User: The target is an HdeA/HdeB family protein from Methylobacterium: MAVFGRAPMARGLRVAPATALATVMLLLPGMRSATAADFDCVGFLRMHGLLRRASTACGFTEYNPAIVDRARICFDALGSRRGTEEVQSGVAEFERLRSTRHHDAVCAMLAAKFSMVVRP

The starting binder is a nanobody: EVQLLESGGGEVQPGGSLRLSCAASGFTFSSSFMHWYRQAPGKQREWVSTITSGGTTYYASSVKGRFTISRDNAKNTLYLQMSSLRAEDTAVYYCAKWKSEDIWGDDDDYWGQGTLVTVKP

Folding the sequences together gives this model.
């Protein structure tokens, strides 16, 4: 079944017990869990790649595990090759920012702007 | 139009103090990160200090403990209090604002004209 739905709309309608939810989902026109079409997995993986590289380079002590979990979902949606390309695009952007604005200043900006993902 | 105007440079003896100011206009100062850079004769421009919109401060290791960055959002003014000055601090000091603080944006930055600090040998 899934999402996948294969059926008609195919956008991931997913929730606790599939059988019960399938019945309920028929009563919710337009309702759905966030789907790949509604969520920007490309932008998300670019952000994840940038911040994951920054965590190592800046010495951040925490990385939000929910971001890692969402990244895995996005890899499944995009496929490994495209997912890897987008993560590496984020890594490259971190290196570009660091070369043009200075390492410590970039680390300060990321810690302040992405405090829900990384911690110094 | 973004404008940054530094002031407060001058000559000072080793061990002395100076306070630099940067008057800012043309953008929302209170929501921007602000930076000081310096360029010594014959050298590349180097980062000195950053203050976030929330007031958190960062310093290059060569100035940490001697320089203090601060901001006055009501006056749209950035400051650099320099103390225990050394000959190697001789440089033109620049106030800077990054054009975009988004990580995906243009990274052309805005710079003031600079103010010269000379620490006599």
């Amino acid at each position: 079944m899934a999402v996948f739905g294969r059926a008609p709309m195919a956008r991931g309608l997913r929730v606790a017990p599939a059988t019960a939810l399938a019945t309920v989902m028929l009563l919710l026109p337009g309702m759905r869990s966030a789907t790949a079409a509604d969520f920007d997995c490309v932008g998300f993986l670019r952000m994840h790649g940038l911040l994951r590289r920054a965590s190592t380079a800046c010495g951040f002590t925490e990385y939000n595990p929910a971001i890692v979990d969402r990244a895995r979902i996005c890899f499944d949606a995009l496929g490994s090759r495209r997912g890897t390309e987008e993560v590496q695009s984020g890594v490259a952007e971190f290196e570009r920012l660091r070369s043009t604005r200075h390492h410590d200043a970039v680390c300060a900006m990321l810690a302040a702007k992405f405090s829900m993902v990384v911690r110094p | 139009e973004v404008q940054l105007l530094e002031s407060g440079g001058g000559e000072v003896q080793p061990g002395g103090s100076l306070r630099l100011s940067c008057a800012a206009s043309g953008f929302t100062f209170s929501s921007s990160f602000m930076h000081w850079y310096r360029q010594a004769p014959g050298k590349q421009r180097e980062w000195v200090s950053t203050i976030t919109s929330g007031g958190t401060t960062y310093y290059a290791s060569s100035v940490k403990g001697r320089f203090t960055i601060s901001r006055d959002n009501a006056k749209n003014t950035l400051y650099l209090q320099m103390s225990s000055l050394r000959a190697e601090d001789t440089a033109v000091y620049y106030c800077a604002k990054w054009k975009s603080e988004d990580i995906w944006g243009d990274d052309d930055d805005y710079w003031g004209q600079g103010t010269l600090v000379t620490v006599k040998p």

Where do they meet?

Model: On a mostly helical surface of the target. In the binder's CDR3 loop, W98, I103 and W104 cover a patch that includes target M47, L50, L97, M109 and F114, while binder D107 and D109 form salt bridges with target R96 and R101. Numbering is sequential along each chain, not by an antibody scheme. Structures and outcomes alike are computed, with no assay behind them.

User: What does Y58->F do in the binder's CDR2?

Model: Y58 rests against target A108. Predicted binding is unchanged, so the starting design remains the running best. Phenylalanine keeps that contact, suggesting the hydroxyl adds little here.

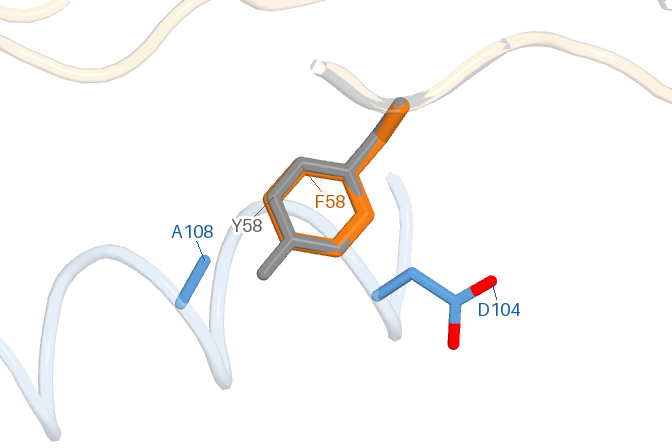
Y58->F near target D104 and A108, with the old side chain gray, the new one orange and target residues blue. Here and below, any dashes link polar atoms that lie close in one sampled model; only those that persist from model to model count as bonds in the text.

User: And I103->F, in CDR3?

Model: I103 touches target L50, L97, M109 and F114. Predicted affinity increases, making this the running best. F103 lies against target L97, L110, K113 and F114, and its larger ring probably fills this hydrophobic patch more fully.

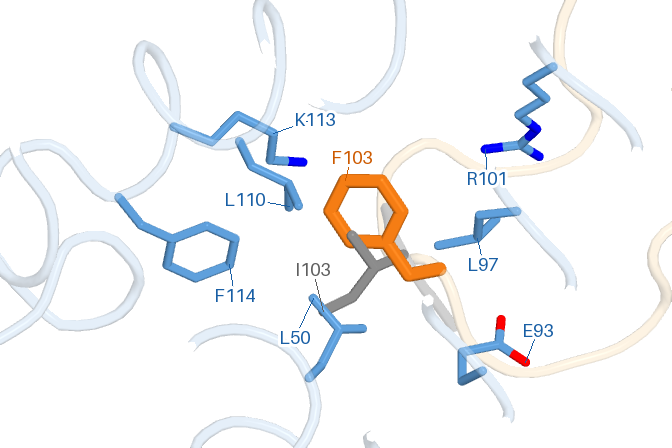
I103->F among target L50, L97, L110, K113 and F114.

User: What about its neighbor, D102->N?

Model: D102 only grazes target K113. The edit is computed to be neutral and is not kept. N102 has no lasting target contact, and the binder shifts, trading some contacts for others. The negative charge appears dispensable.

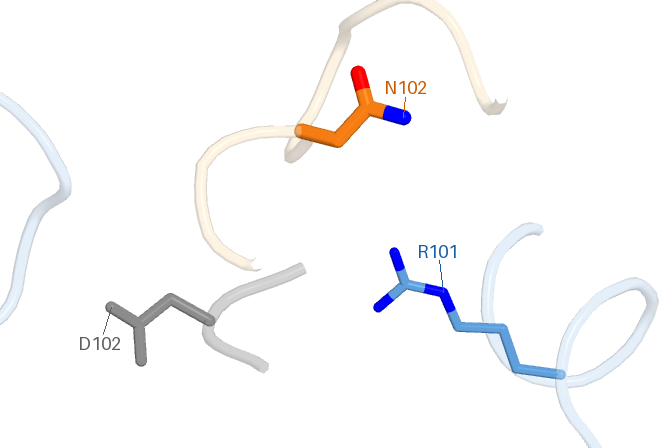
D102->N, shown with target R101.

User: How does T50->W fare in CDR2?

Model: T50 sits against target M109. Tryptophan is predicted to destabilize the complex severely, so threonine stays. The variant cannot be placed reliably; possibly the bulky ring has no room there.

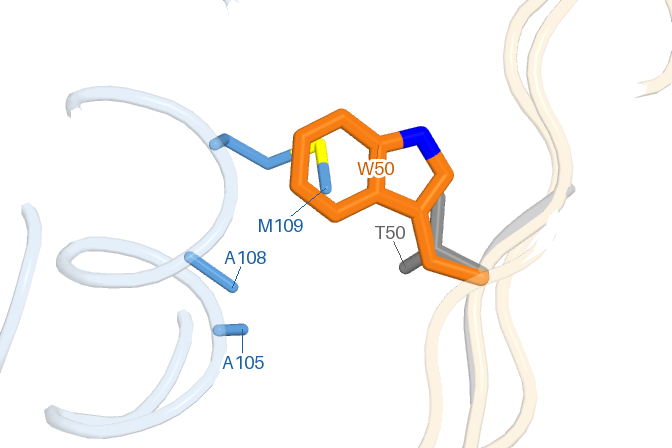
T50->W overlaid on the earlier pose, with target A105, A108 and M109.

User: Back in CDR3, what about D102->I?

Model: Again the edit removes an aspartate that just brushes target K113. Predicted binding is greatly reduced, and D102 stays. No dependable arrangement emerges. Since asparagine is tolerated, the loop may need a small polar residue here to hold its shape, which branched, hydrophobic isoleucine could disturb.

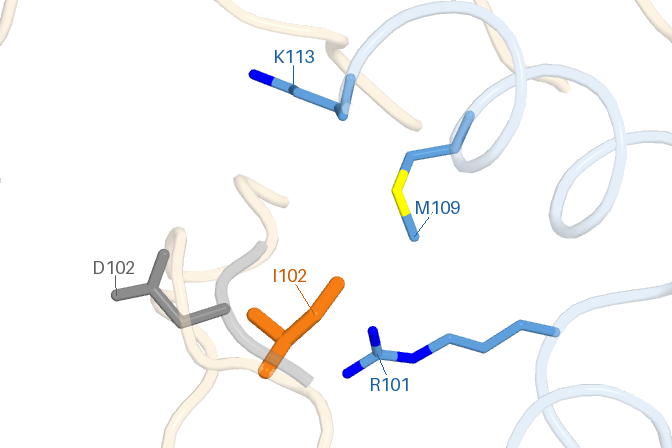
D102->I with target R101, M109 and K113.

User: What happens with W98->F?

Model: W98, in CDR3, contacts target R101, A105 and M109. Predicted affinity holds about level, and the running best keeps tryptophan. F98 still reaches target R101 and M109, so a smaller aromatic ring seems sufficient.

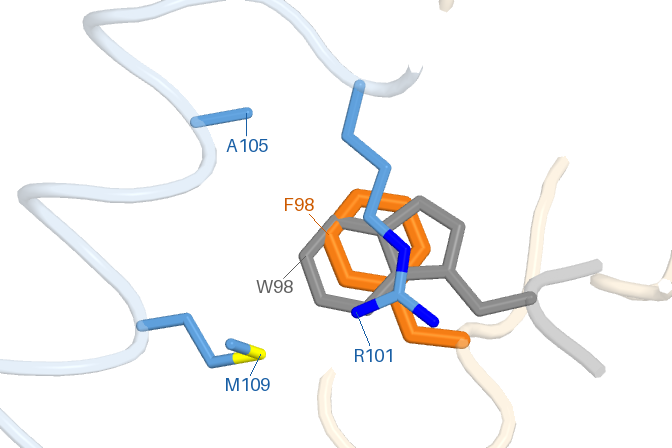
W98->F beside target R101, A105 and M109.

User: And W98->Q?

Model: This replaces the same ring, lying on target R101, A105 and M109, with a polar amide. It is computed to be highly unfavorable and is dropped. The binder's placement becomes uncertain, plausibly because glutamine lacks the broad, flat surface that tryptophan and phenylalanine share.

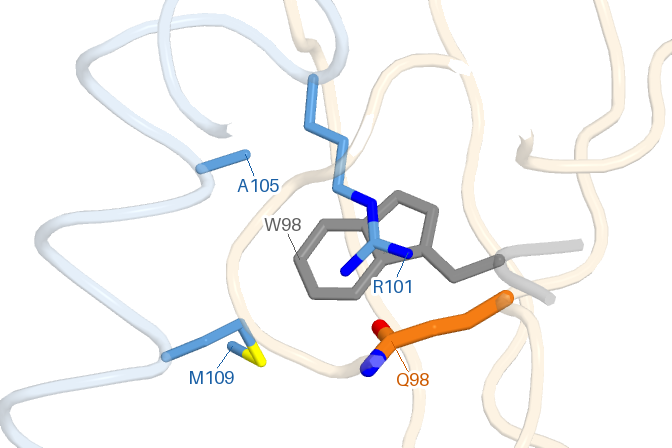
W98->Q overlaid on the earlier pose, with target R101, A105 and M109.

User: What does F103->E do?

Model: F103 nestles against target L97, L110, K113 and F114. Predicted affinity decreases, so phenylalanine stays. E103 finds no stable partner and the binder shifts, probably because a carboxylate is costly to bury among nonpolar side chains.

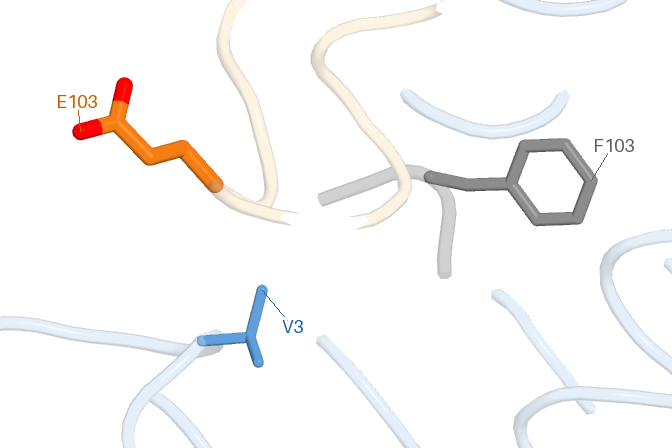
F103->E, shown with target V3.

User: What about E101->Y and F103->H together?

Model: Binder E101 has a backbone hydrogen bond with target K113, and F103 covers the patch around target L97 and F114. The pair is expected to hurt badly, and neither edit is kept. There is no trustworthy pose to inspect. Histidine may be too polar for the patch, but this trial cannot separate the two edits.

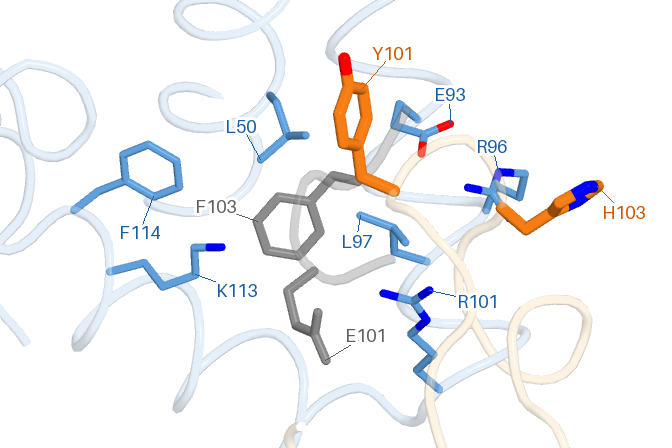
E101->Y and F103->H overlaid on the earlier pose, with target L50, L97, K113 and F114.

User: How about W98->E?

Model: W98 spans target R101, A105 and M109. Predicted binding is sharply reduced, leaving the running best as it is. No convincing complex forms in the model. Glutamate could in principle pair with target R101, but the substitutions here together suggest that aromatic packing matters more.

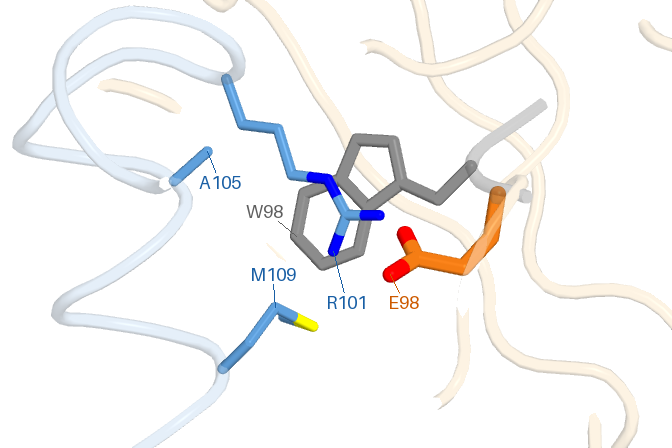
W98->E overlaid on the earlier pose, with target R101, A105 and M109.

User: And W104->Y, further along CDR3?

Model: W104 lies against target R46, M47, L50 and E93. The edit is predicted to destabilize the complex and is set aside. Y104 keeps target R46 and E93 and hydrogen-bonds to the backbone of target G90, but loses M47 and L50. The new bond apparently cannot replace the larger ring's hydrophobic contact.

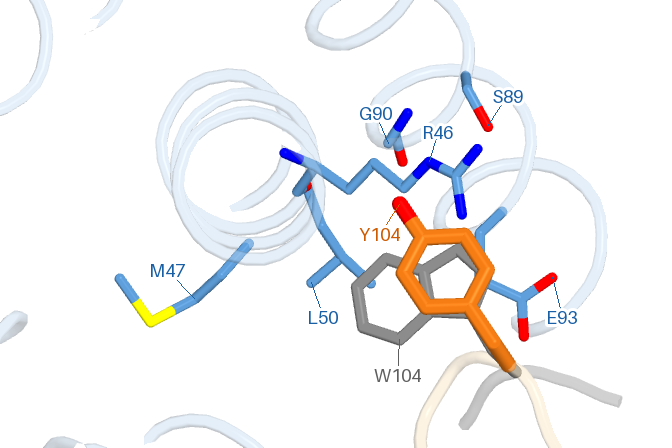
W104->Y among target R46, M47, L50, G90 and E93.

User: What does G105->E do next door?

Model: G105 makes only glancing contact with target R96. Predicted binding is improved, and this becomes the running best. E105 has a backbone hydrogen bond with target R96. Binder F103 gains target M47 and L50 while losing K113, and binder W104 gains a hydrogen bond to target S89 while losing L50. Replacing flexible glycine may settle the loop and reseat both rings.

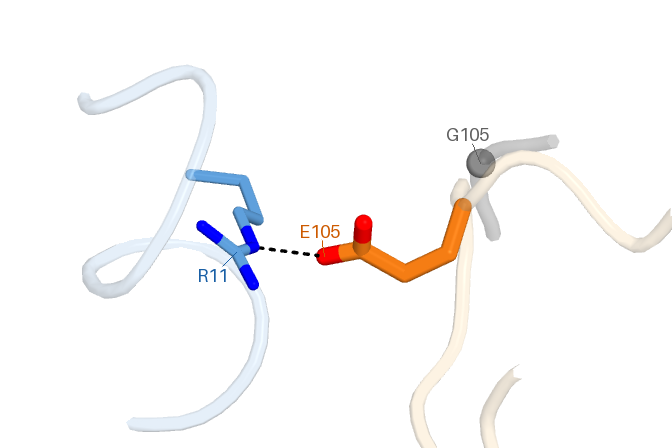
G105->E, shown with target R11.

User: What about S100->L, also in CDR3?

Model: S100 has a backbone hydrogen bond with target R101. Leucine is computed to be unfavorable, so serine stays. L100 reaches target L97, but the pose shifts and the binder's framework residues Y37 and W47 lose contacts. The extra bulk may push the binder into a poorer fit.

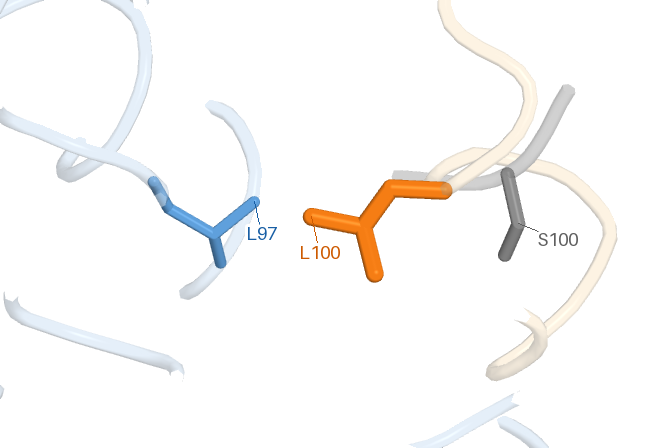
S100->L beside target L97.

User: How do T52->N and Y58->F fare together in CDR2?

Model: T52 scarcely meets target A112, while Y58 now touches target A108 and A112. The pair is predicted to stabilize the complex, and both edits join the running best. N52 makes no persistent contact, F58 lies on target M109 and A112, and binder T50 gains contact with M109. Closer packing around that methionine may explain the gain. Y58->F alone is neutral in the starting design, but the background differs, so neither edit can take the credit.

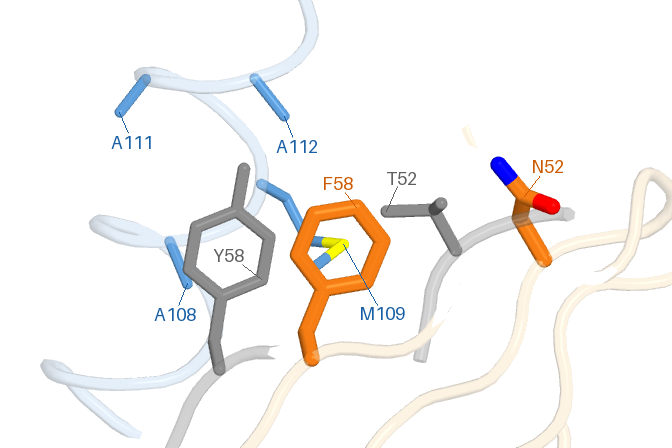
T52->N and Y58->F near target A108, M109 and A112.

User: And D107->G, in CDR3?

Model: D107 leans on target R96, forms a salt bridge with it and hydrogen-bonds to target T100. The edit is expected to help and is carried forward. G107 has no regular target contact, though binder D109 gains packing against target R101. The contacts do not readily explain the result; glycine might let the loop relax.

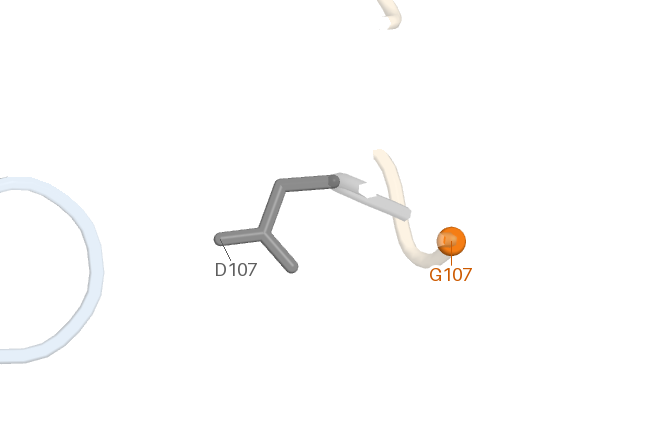
D107->G, with no target residue close enough to be drawn.

User: Which design is best overall?

Model: The one carrying T52->N, Y58->F, I103->F, G105->E and D107->G: EVQLLESGGGEVQPGGSLRLSCAASGFTFSSSFMHWYRQAPGKQREWVSTINSGGTTFYASSVKGRFTISRDNAKNTLYLQMSSLRAEDTAVYYCAKWKSEDFWEDGDDYWGQGTLVTVKP

Its predicted binding is greatly improved over the start, and its interface is modelled with confidence. There, binder E105 forms a salt bridge with target R11, which binder W104 also touches.

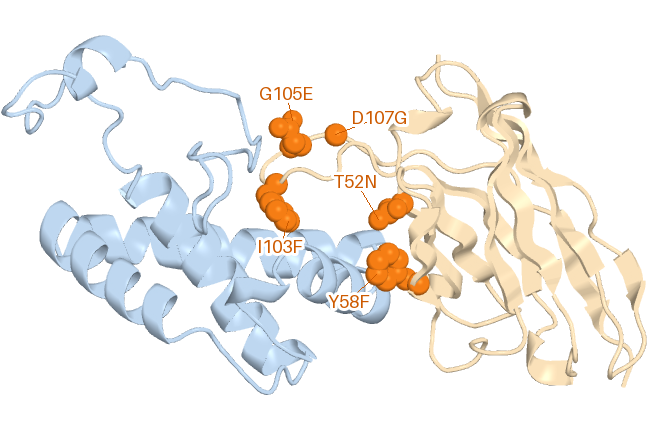
The final complex, with the target pale blue, the binder pale orange and side chains that differ from the start as orange spheres.

User: So what does this target want from a binder?

Model: The predictions favor three aromatic anchors in CDR3: tryptophan or phenylalanine at 98 against target R101 and M109, phenylalanine at 103 in the hydrophobic patch around target L97 and F114, and tryptophan at 104 against target R46, M47 and E93. Binder Y37, S100 and D109 surround target R101 with polar contacts, while binder W47 covers the stretch from target H102 to A108.

Around these anchors, they favor a binder with glutamate at 105, glycine at 107, aspartate or asparagine at 102, and N52 paired with F58. They disfavor glutamine or glutamate at 98, a negative charge at 103, the smaller tyrosine at 104, and bulkier hydrophobic side chains at 50, 100 and 102.